A nanobody against a Sphingomonadaceae sigma factor

The target was a sigma factor from Sphingomonadaceae, or possibly one domain of it. Sigma factors direct bacterial RNA polymerase to promoters. The site was largely helical, a hydrophobic patch bordered by charged side chains.

Target sequence: MSEQPDHEAHVPAEELSDFGAALSDLMPRLASYARSLTRNPDAAQDLVQDTVLKAWRSRASFEAGTNLKAWTFRILRNSFLSAQRHRS

Starting nanobody: QVQLQESGGGLVQAGGSLRLSCAASGTDFSINNSGWYRQAPGKERELVAGILSKDLKAYADSVKSRFTISRDNAKNTVYLQMNSLKPEDTAVYYCAAELRGSTGQDYWGQGTQVTVSS

Here is the predicted structure of the unmutated complex.
Amino acid sequence: MSEQPDHEAHVPAEELSDFGAALSDLMPRLASYARSLTRNPDAAQDLVQDTVLKAWRSRASFEAGTNLKAWTFRILRNSFLSAQRHRS
Amino acid sequence: QVQLQESGGGLVQAGGSLRLSCAASGTDFSINNSGWYRQAPGKERELVAGILSKDLKAYADSVKSRFTISRDNAKNTVYLQMNSLKPEDTAVYYCAAELRGSTGQDYWGQGTQVTVSS
């Protein structure tokens, strides 16, 4: 049995992971969530594109060790709501 | 010192094409995640295209289908092919990239002017 020595949280190791790769792995779930919100395949695809761009731009705000999926879904939901209420 | 250098900007008539390049120098680390931003006078800088690891590409609605982002990892260079250019695409275009050895830190180029005349 191996104990995992992953307590180097402040070290830029493999566990701090490639944010771009992690975001890429989320794509199927982002697409599914976008479809549930927009109920329109073209609008869903546009929302996913916007979400990926915003997530990448704002990645410094993501705290390592927390739930990337939840953080990214919040961006997606906020983008959806903003597009419905705000035009600027 | 790590530098990103954009090239390929210039003056072009509406409907024309330009190809921007962004090359990293001063480092042995490869570009891992990157994007192109643009800023027109009086407007906020906006991210118009990104290419992330595993070749995830994303485009802003304003440039979708007209712009294509790509990269050549062997040359440590990211490209933005811009077709069907419109006067509204006029801006300074900036490359920003995260290098593999500097996760969470963006490097920025100095910008290249793109001017699209009607």

Residues are numbered sequentially along each chain, not by an antibody scheme. All structures and changes in binding described here were predicted, not measured.

The nanobody's CDR2 covered the patch, which included the target's Leu23, Met27, Val52, Leu53 and Trp56. Around it, polar side chains met the target's Asp18, Asp25, Asp46 and Arg59. Each round altered the best design so far, called the parent.

The first round put valine in place of Asn33 and glutamine in place of Thr103. Asn33 had hydrogen-bonded to the target's Asp18 and rested on Trp56, while Thr103 had grazed Ser17. Next to the parent, the variant was predicted to bind worse. The nanobody shifted, and Gln103 reached the target's Phe19, Arg59 and Phe62. Val33, however, made no lasting contact, the binder's Leu52 left the target's Gly20, and its Asn32 and Ser53 lost their hydrogen bonds to Asp18. The new contacts apparently did not repay these losses.

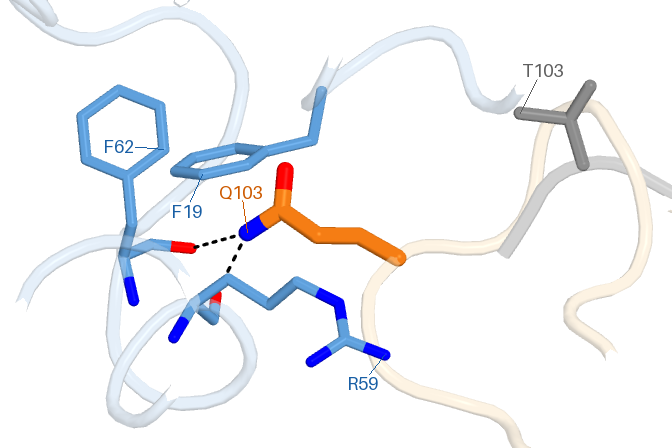
Glutamine (orange) in place of Thr103 (gray), with the target's Phe19, Arg59 and Phe62 (blue) and the old binder laid onto the new pose. Only one of the repeated predictions is pictured each time, with dashes for its possible hydrogen bonds; only those that persist from model to model count as bonds in the text.

The second round put tyrosine in place of Leu52, glycine in place of Ala58 and tyrosine in place of Asp106. On the target, Leu52 had touched Gly20 and Trp56, Ala58 had touched Val52 and Leu53, and Asp106 had paired with Arg59. The prediction: a far worse binder. No reliable pose emerged. Crowding, a lost methyl group and a lost charge were all plausible causes.

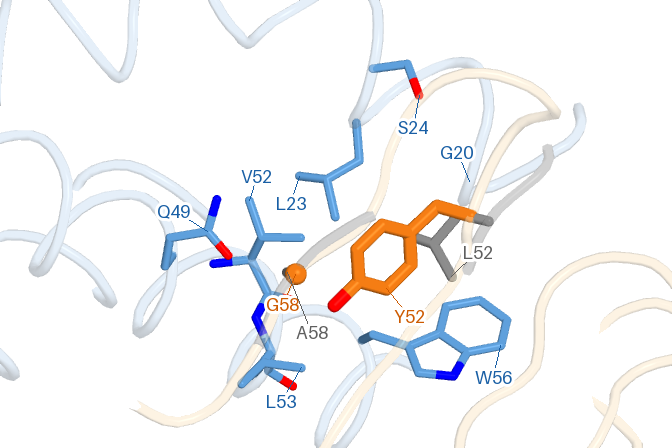
Tyrosine and glycine in place of Leu52 and Ala58, laid onto the earlier pose near the target's Gly20, Val52, Leu53 and Trp56.

Next came serine in place of Gly50 and glutamate in place of Thr103, residues that had only brushed the target's Leu53 and Ser17, respectively. This variant was a keeper, predicted to bind better, and became the parent. Ser50 lightly touched the target's Leu53 and Trp56, and Glu103 settled against Ser17. Either closer fit might have helped.

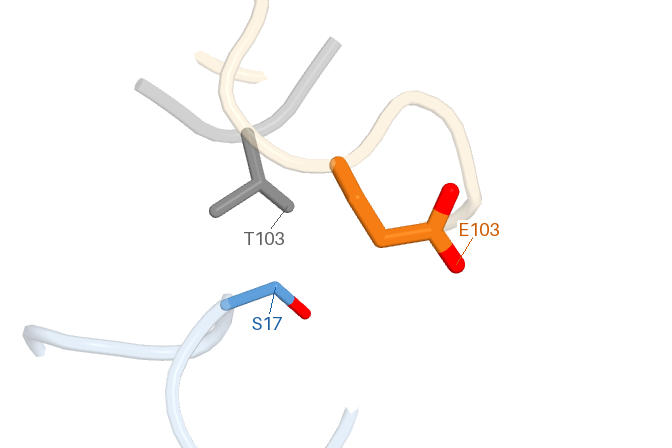
Glutamate in place of Thr103, beside the target's Ser17.

The fourth round put alanine in place of Leu52, which lay against the target's Gly20 and Trp56, and asparagine in place of Tyr59, whose backbone hydrogen-bonded to the target's Gln49. Were these adopted, the target was expected to be held far more weakly. The complex could not be modelled with confidence. Alanine may have left a hollow beside the tryptophan, although the asparagine could also have contributed.

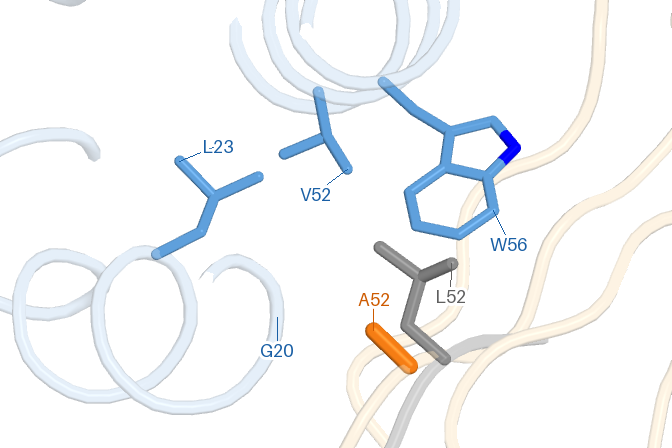
Alanine in place of Leu52, near the target's Gly20, Leu23, Val52 and Trp56.

The fifth round put glycine back in place of Ser50, which skimmed the target's Leu53 and Trp56. The predicted effect on binding was unfavorable. Glycine still grazed Leu53 but no longer reached Trp56. This isolated change suggested that serine was useful in this parent, perhaps by filling a little space or steadying the backbone.

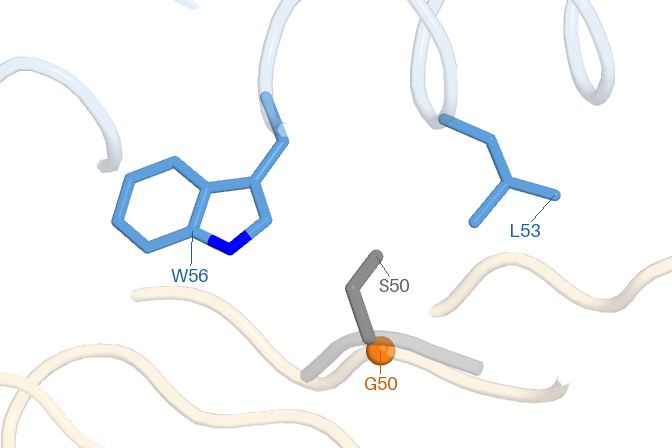
Glycine in place of Ser50, with the target's Leu53 and Trp56.

The sixth round combined asparagine in place of Ser50, arginine in place of Tyr59 and aspartate in place of Glu103. The old residues had met the target at Leu53 and Trp56, at Gln49, and at Ser17, respectively. Predicted affinity decreased sharply. With no dependable pose to inspect, the loss could not be traced to any one substitution.

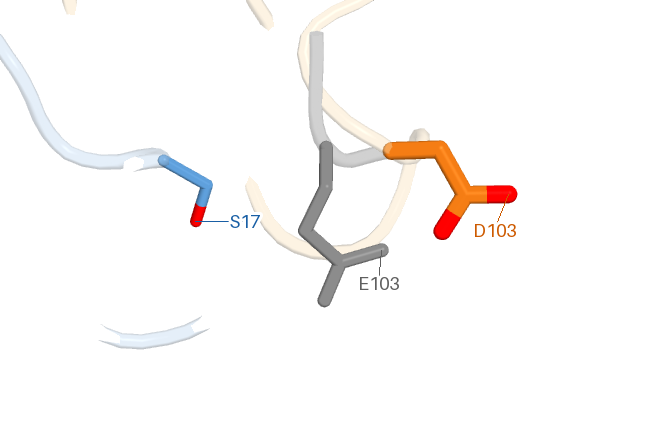
Aspartate in place of Glu103, laid onto the earlier pose beside the target's Ser17.

Asparagine in place of Ser50, at the edge of the target's Leu53 and Trp56, was then paired with isoleucine in place of Lys54, which had lain against the target's Ser24 and formed a salt bridge with Asp25. Compared with the parent, the variant was predicted to bind far worse. Its placement was uncertain. Isoleucine could not supply the salt bridge, and asparagine, shared with the previous round, may have been too large or polar for the patch.

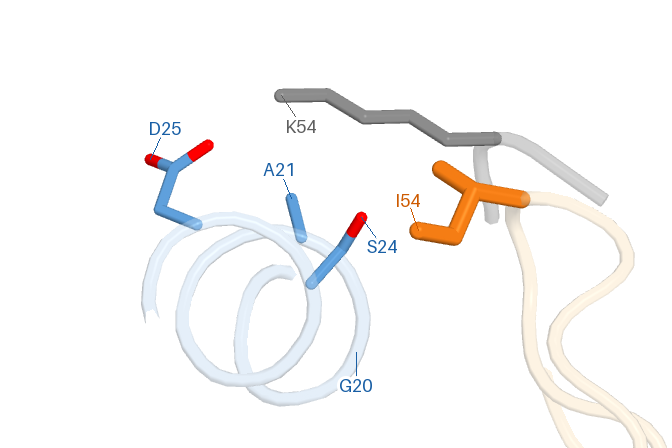
Isoleucine in place of Lys54, near the target's Gly20, Ala21, Ser24 and Asp25.

The eighth round put arginine in place of Asn32, a CDR1 residue hydrogen-bonded to the target's Asp18. The computed result: a better binder, which became the parent. Arg32 lay along Asp18 and formed a salt bridge with it. Elsewhere, the binder's Arg100 paired with the target's Glu14, while its Glu98 left Arg59 and came close to the like-charged Asp18. A long, positive side chain evidently suited this acidic edge well enough to offset that repulsion.

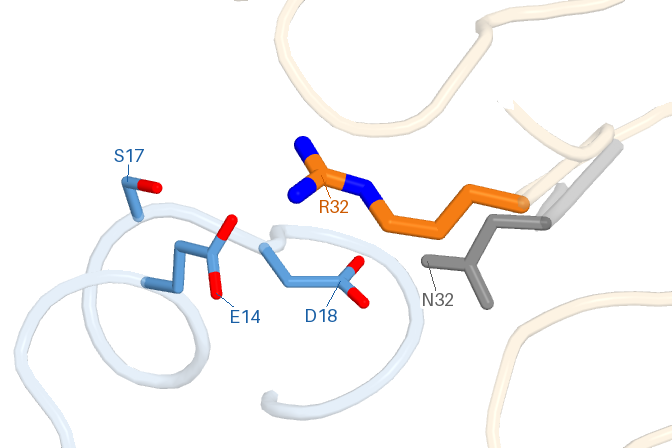
Arginine in place of Asn32, with the target's Glu14, Ser17 and Asp18.

The ninth round put tyrosine in place of Leu56 and lysine in place of Glu98. Leu56 had nestled among the target's Leu23, Ser24, Met27 and Val52, and Glu98 had sat near Asp18. The variant was dropped, its predicted binding far worse. No convincing complex was found. Lysine should in principle have relieved the repulsion, so an oversized ring at position 56 was the likelier, though unproven, cause.

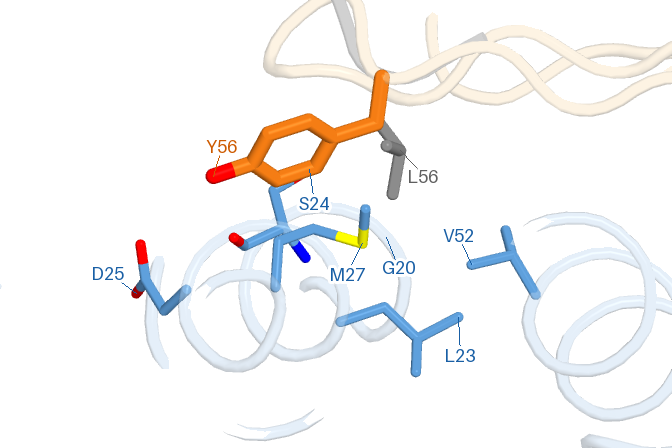
Tyrosine in place of Leu56, laid onto the earlier pose near the target's Leu23, Ser24, Met27 and Val52.

The tenth round put aspartate in place of Phe29, a CDR1 residue with no persistent target contact. With this substitution, the target was expected to be held about equally tightly. Asp29 also stayed clear of the target, which probably explained why so drastic a chemical change mattered so little. The parent was retained.

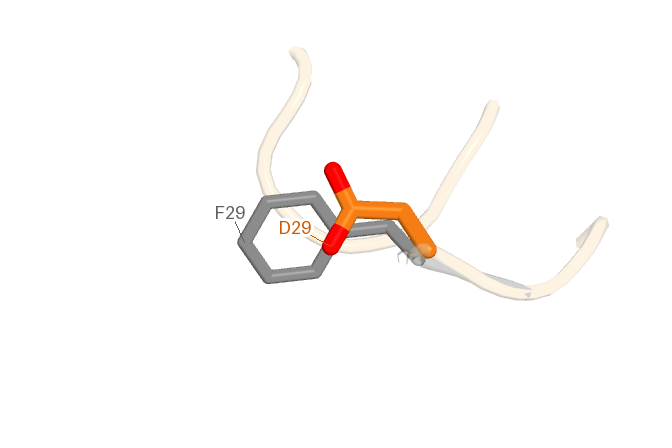
Aspartate in place of Phe29, with no target residue close enough to be drawn.

Isoleucine was then tried alone in place of Leu52, the residue against the target's Gly20 and Trp56. The computed effect on binding was strongly unfavorable. The nanobody no longer took up a well-defined position. Isoleucine matches leucine in size and hydrophobicity but branches nearer the backbone, so this spot appeared to demand a particular shape.

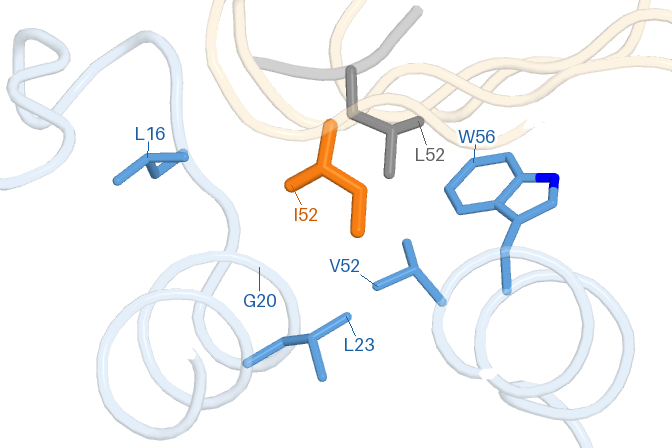
Isoleucine in place of Leu52, near the target's Gly20, Leu23, Val52 and Trp56.

The twelfth round put methionine in place of Leu52, tyrosine in place of Ser53 and serine in place of Ala58. On the target, Leu52 had met Gly20 and Trp56, Ser53 had met Asp18, Ala21 and Ser24, and Ala58 had met Val52 and Leu53. Modelled affinity fell steeply. No trustworthy pose remained. Altered shape, added bulk or a hydroxyl against hydrophobic residues could each have been responsible.

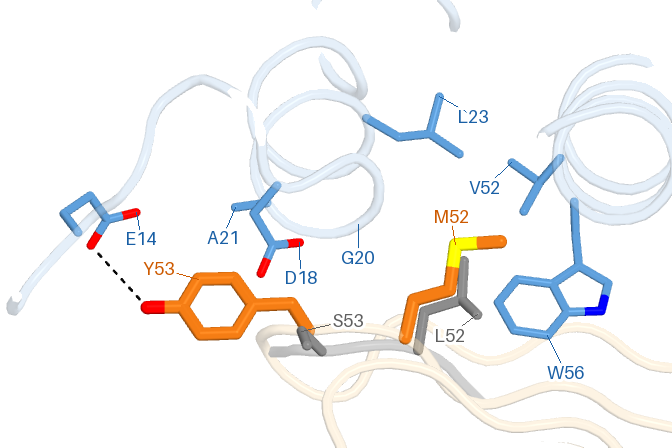
Tyrosine and methionine in place of Ser53 and Leu52, near the target's Asp18, Gly20, Ala21 and Trp56.

The thirteenth round put asparagine in place of Lys54 and glutamine in place of Leu56. In this parent Lys54 touched the target's Ser24 and paired with Glu15 and Asp25, while Leu56 sat among Leu23, Ser24, Met27 and Val52. Beside the parent, the variant was predicted to bind far worse. Its pose was unresolved. Neutral amides probably replaced neither the charge nor the hydrophobic surface.

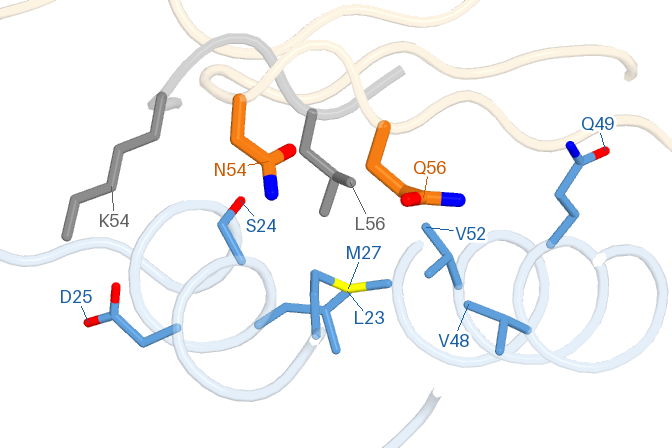
Glutamine and asparagine in place of Leu56 and Lys54, near the target's Leu23, Ser24, Asp25, Met27 and Val52.

The fourteenth round combined threonine in place of Asn33, which met the target's Asp18 and Trp56, with isoleucine in place of Leu52, which met Gly20 and Trp56. The forecast: a much poorer binder. No credible pose was obtained. Isoleucine alone had done the same, so little could be learned about threonine.

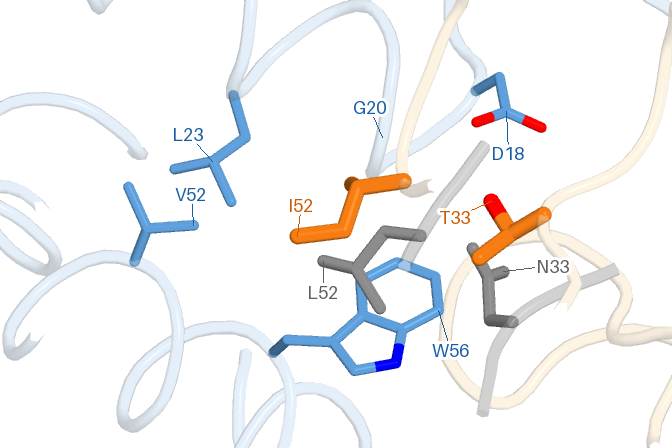
Isoleucine and threonine in place of Leu52 and Asn33, near the target's Asp18, Gly20 and Trp56.

Next, valine was put in place of Ser53, which hydrogen-bonded to the target's Asp18, touched Ala21 and bonded to Ser24 through its backbone. The variant was set aside, predicted to bind worse. Valine kept the Ala21 and Ser24 contacts but had no hydroxyl for Asp18, the likely cost. The binder's Glu98 gained contacts with the target's Trp56 and Arg59, but its Lys54 slipped off Ser24 and its Glu103 approached the like-charged Asp18.

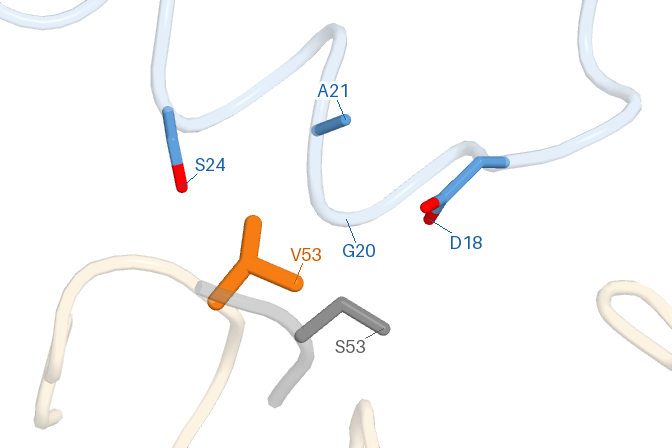
Valine in place of Ser53, with the target's Asp18, Gly20, Ala21 and Ser24.

The sixteenth round joined valine in place of Ser53, a partner of the target's Asp18, Ala21 and Ser24, to serine in place of Leu56, which lay against Leu23, Ser24, Met27 and Val52. Had both been adopted, the predicted hold on the target would have been far weaker. No stable placement was identified. Valine alone had preserved a pose, so the further damage probably came from removing leucine's hydrophobic bulk.

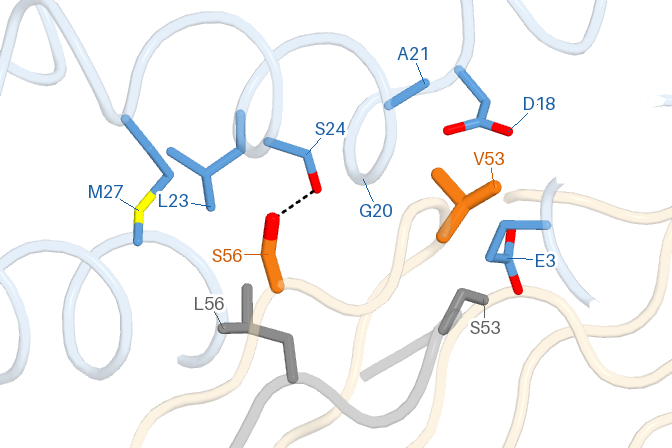
Valine and serine in place of Ser53 and Leu56, near the target's Asp18, Ala21, Leu23, Ser24 and Met27.

The seventeenth round put glycine in place of Ser50, histidine in place of Tyr59 and proline in place of Glu103. Ser50 had brushed the target's Leu53 and Trp56, Tyr59 had bonded to Gln49 through its backbone, and Glu103 by now made no regular contact. The predicted effect on binding was favorable, and the variant became the parent. Gly50 grazed only Leu53, His59 kept the backbone bond, and Pro103 stayed off the target. The binder's Lys64 settled against the target's Asp46, while its Arg100 lost Glu14. These contacts did not explain the gain. Since glycine alone had been unfavorable in an earlier parent, histidine, proline or the combination was more probably responsible.

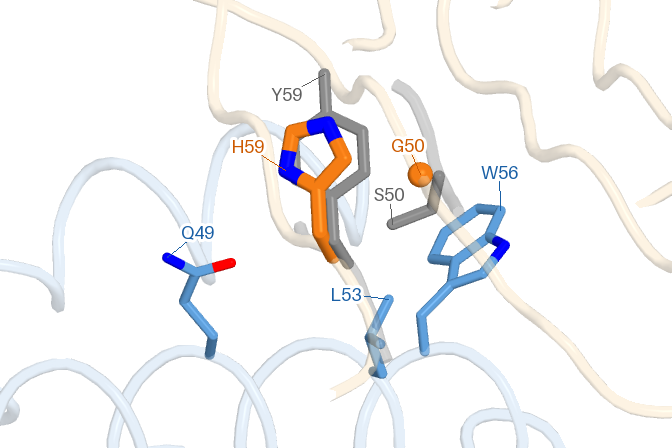
Histidine and glycine in place of Tyr59 and Ser50, with the target's Gln49, Leu53 and Trp56.

This design was the best overall, with a confidently modelled interface and far better predicted binding than the starting nanobody. It differed from the start by Arg32, His59 and Pro103.

Final nanobody: QVQLQESGGGLVQAGGSLRLSCAASGTDFSIRNSGWYRQAPGKERELVAGILSKDLKAHADSVKSRFTISRDNAKNTVYLQMNSLKPEDTAVYYCAAELRGSPGQDYWGQGTQVTVSS

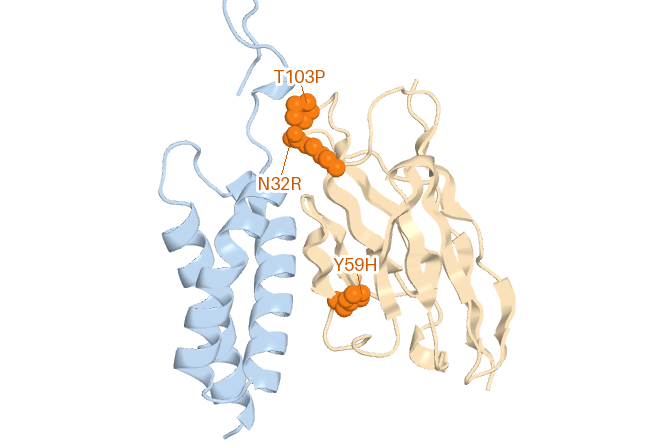
The final complex, with the target pale blue, the binder pale orange and the side chains that differ from the start as orange spheres.

The predictions favored a closely fitted hydrophobic center in CDR2: leucine at position 52 against the target's Gly20 and Trp56, and leucine at 56 among Leu23, Met27 and Val52. Even isoleucine was not tolerated at 52, and every variant altering either leucine fared far worse, though most carried other substitutions. The binder's Leu47 and Ala58 completed the cover over the target's Leu53, and position 50 accommodated glycine or serine.

At the rim, the predictions favored positive charge and hydrogen-bond donors facing the target's Asp18, supplied by the binder's Arg32, Asn33 and Ser53. The binder's Lys54, Lys64 and Asp106 kept their salt bridges to the target's Asp25, Asp46 and Arg59, respectively, although none was tested alone. Position 59 bonded through its backbone and accepted tyrosine or histidine. The changes to avoid, on this computed evidence, were reshaping the central leucines, making them polar, and withdrawing hydrogen bonds from the target's Asp18.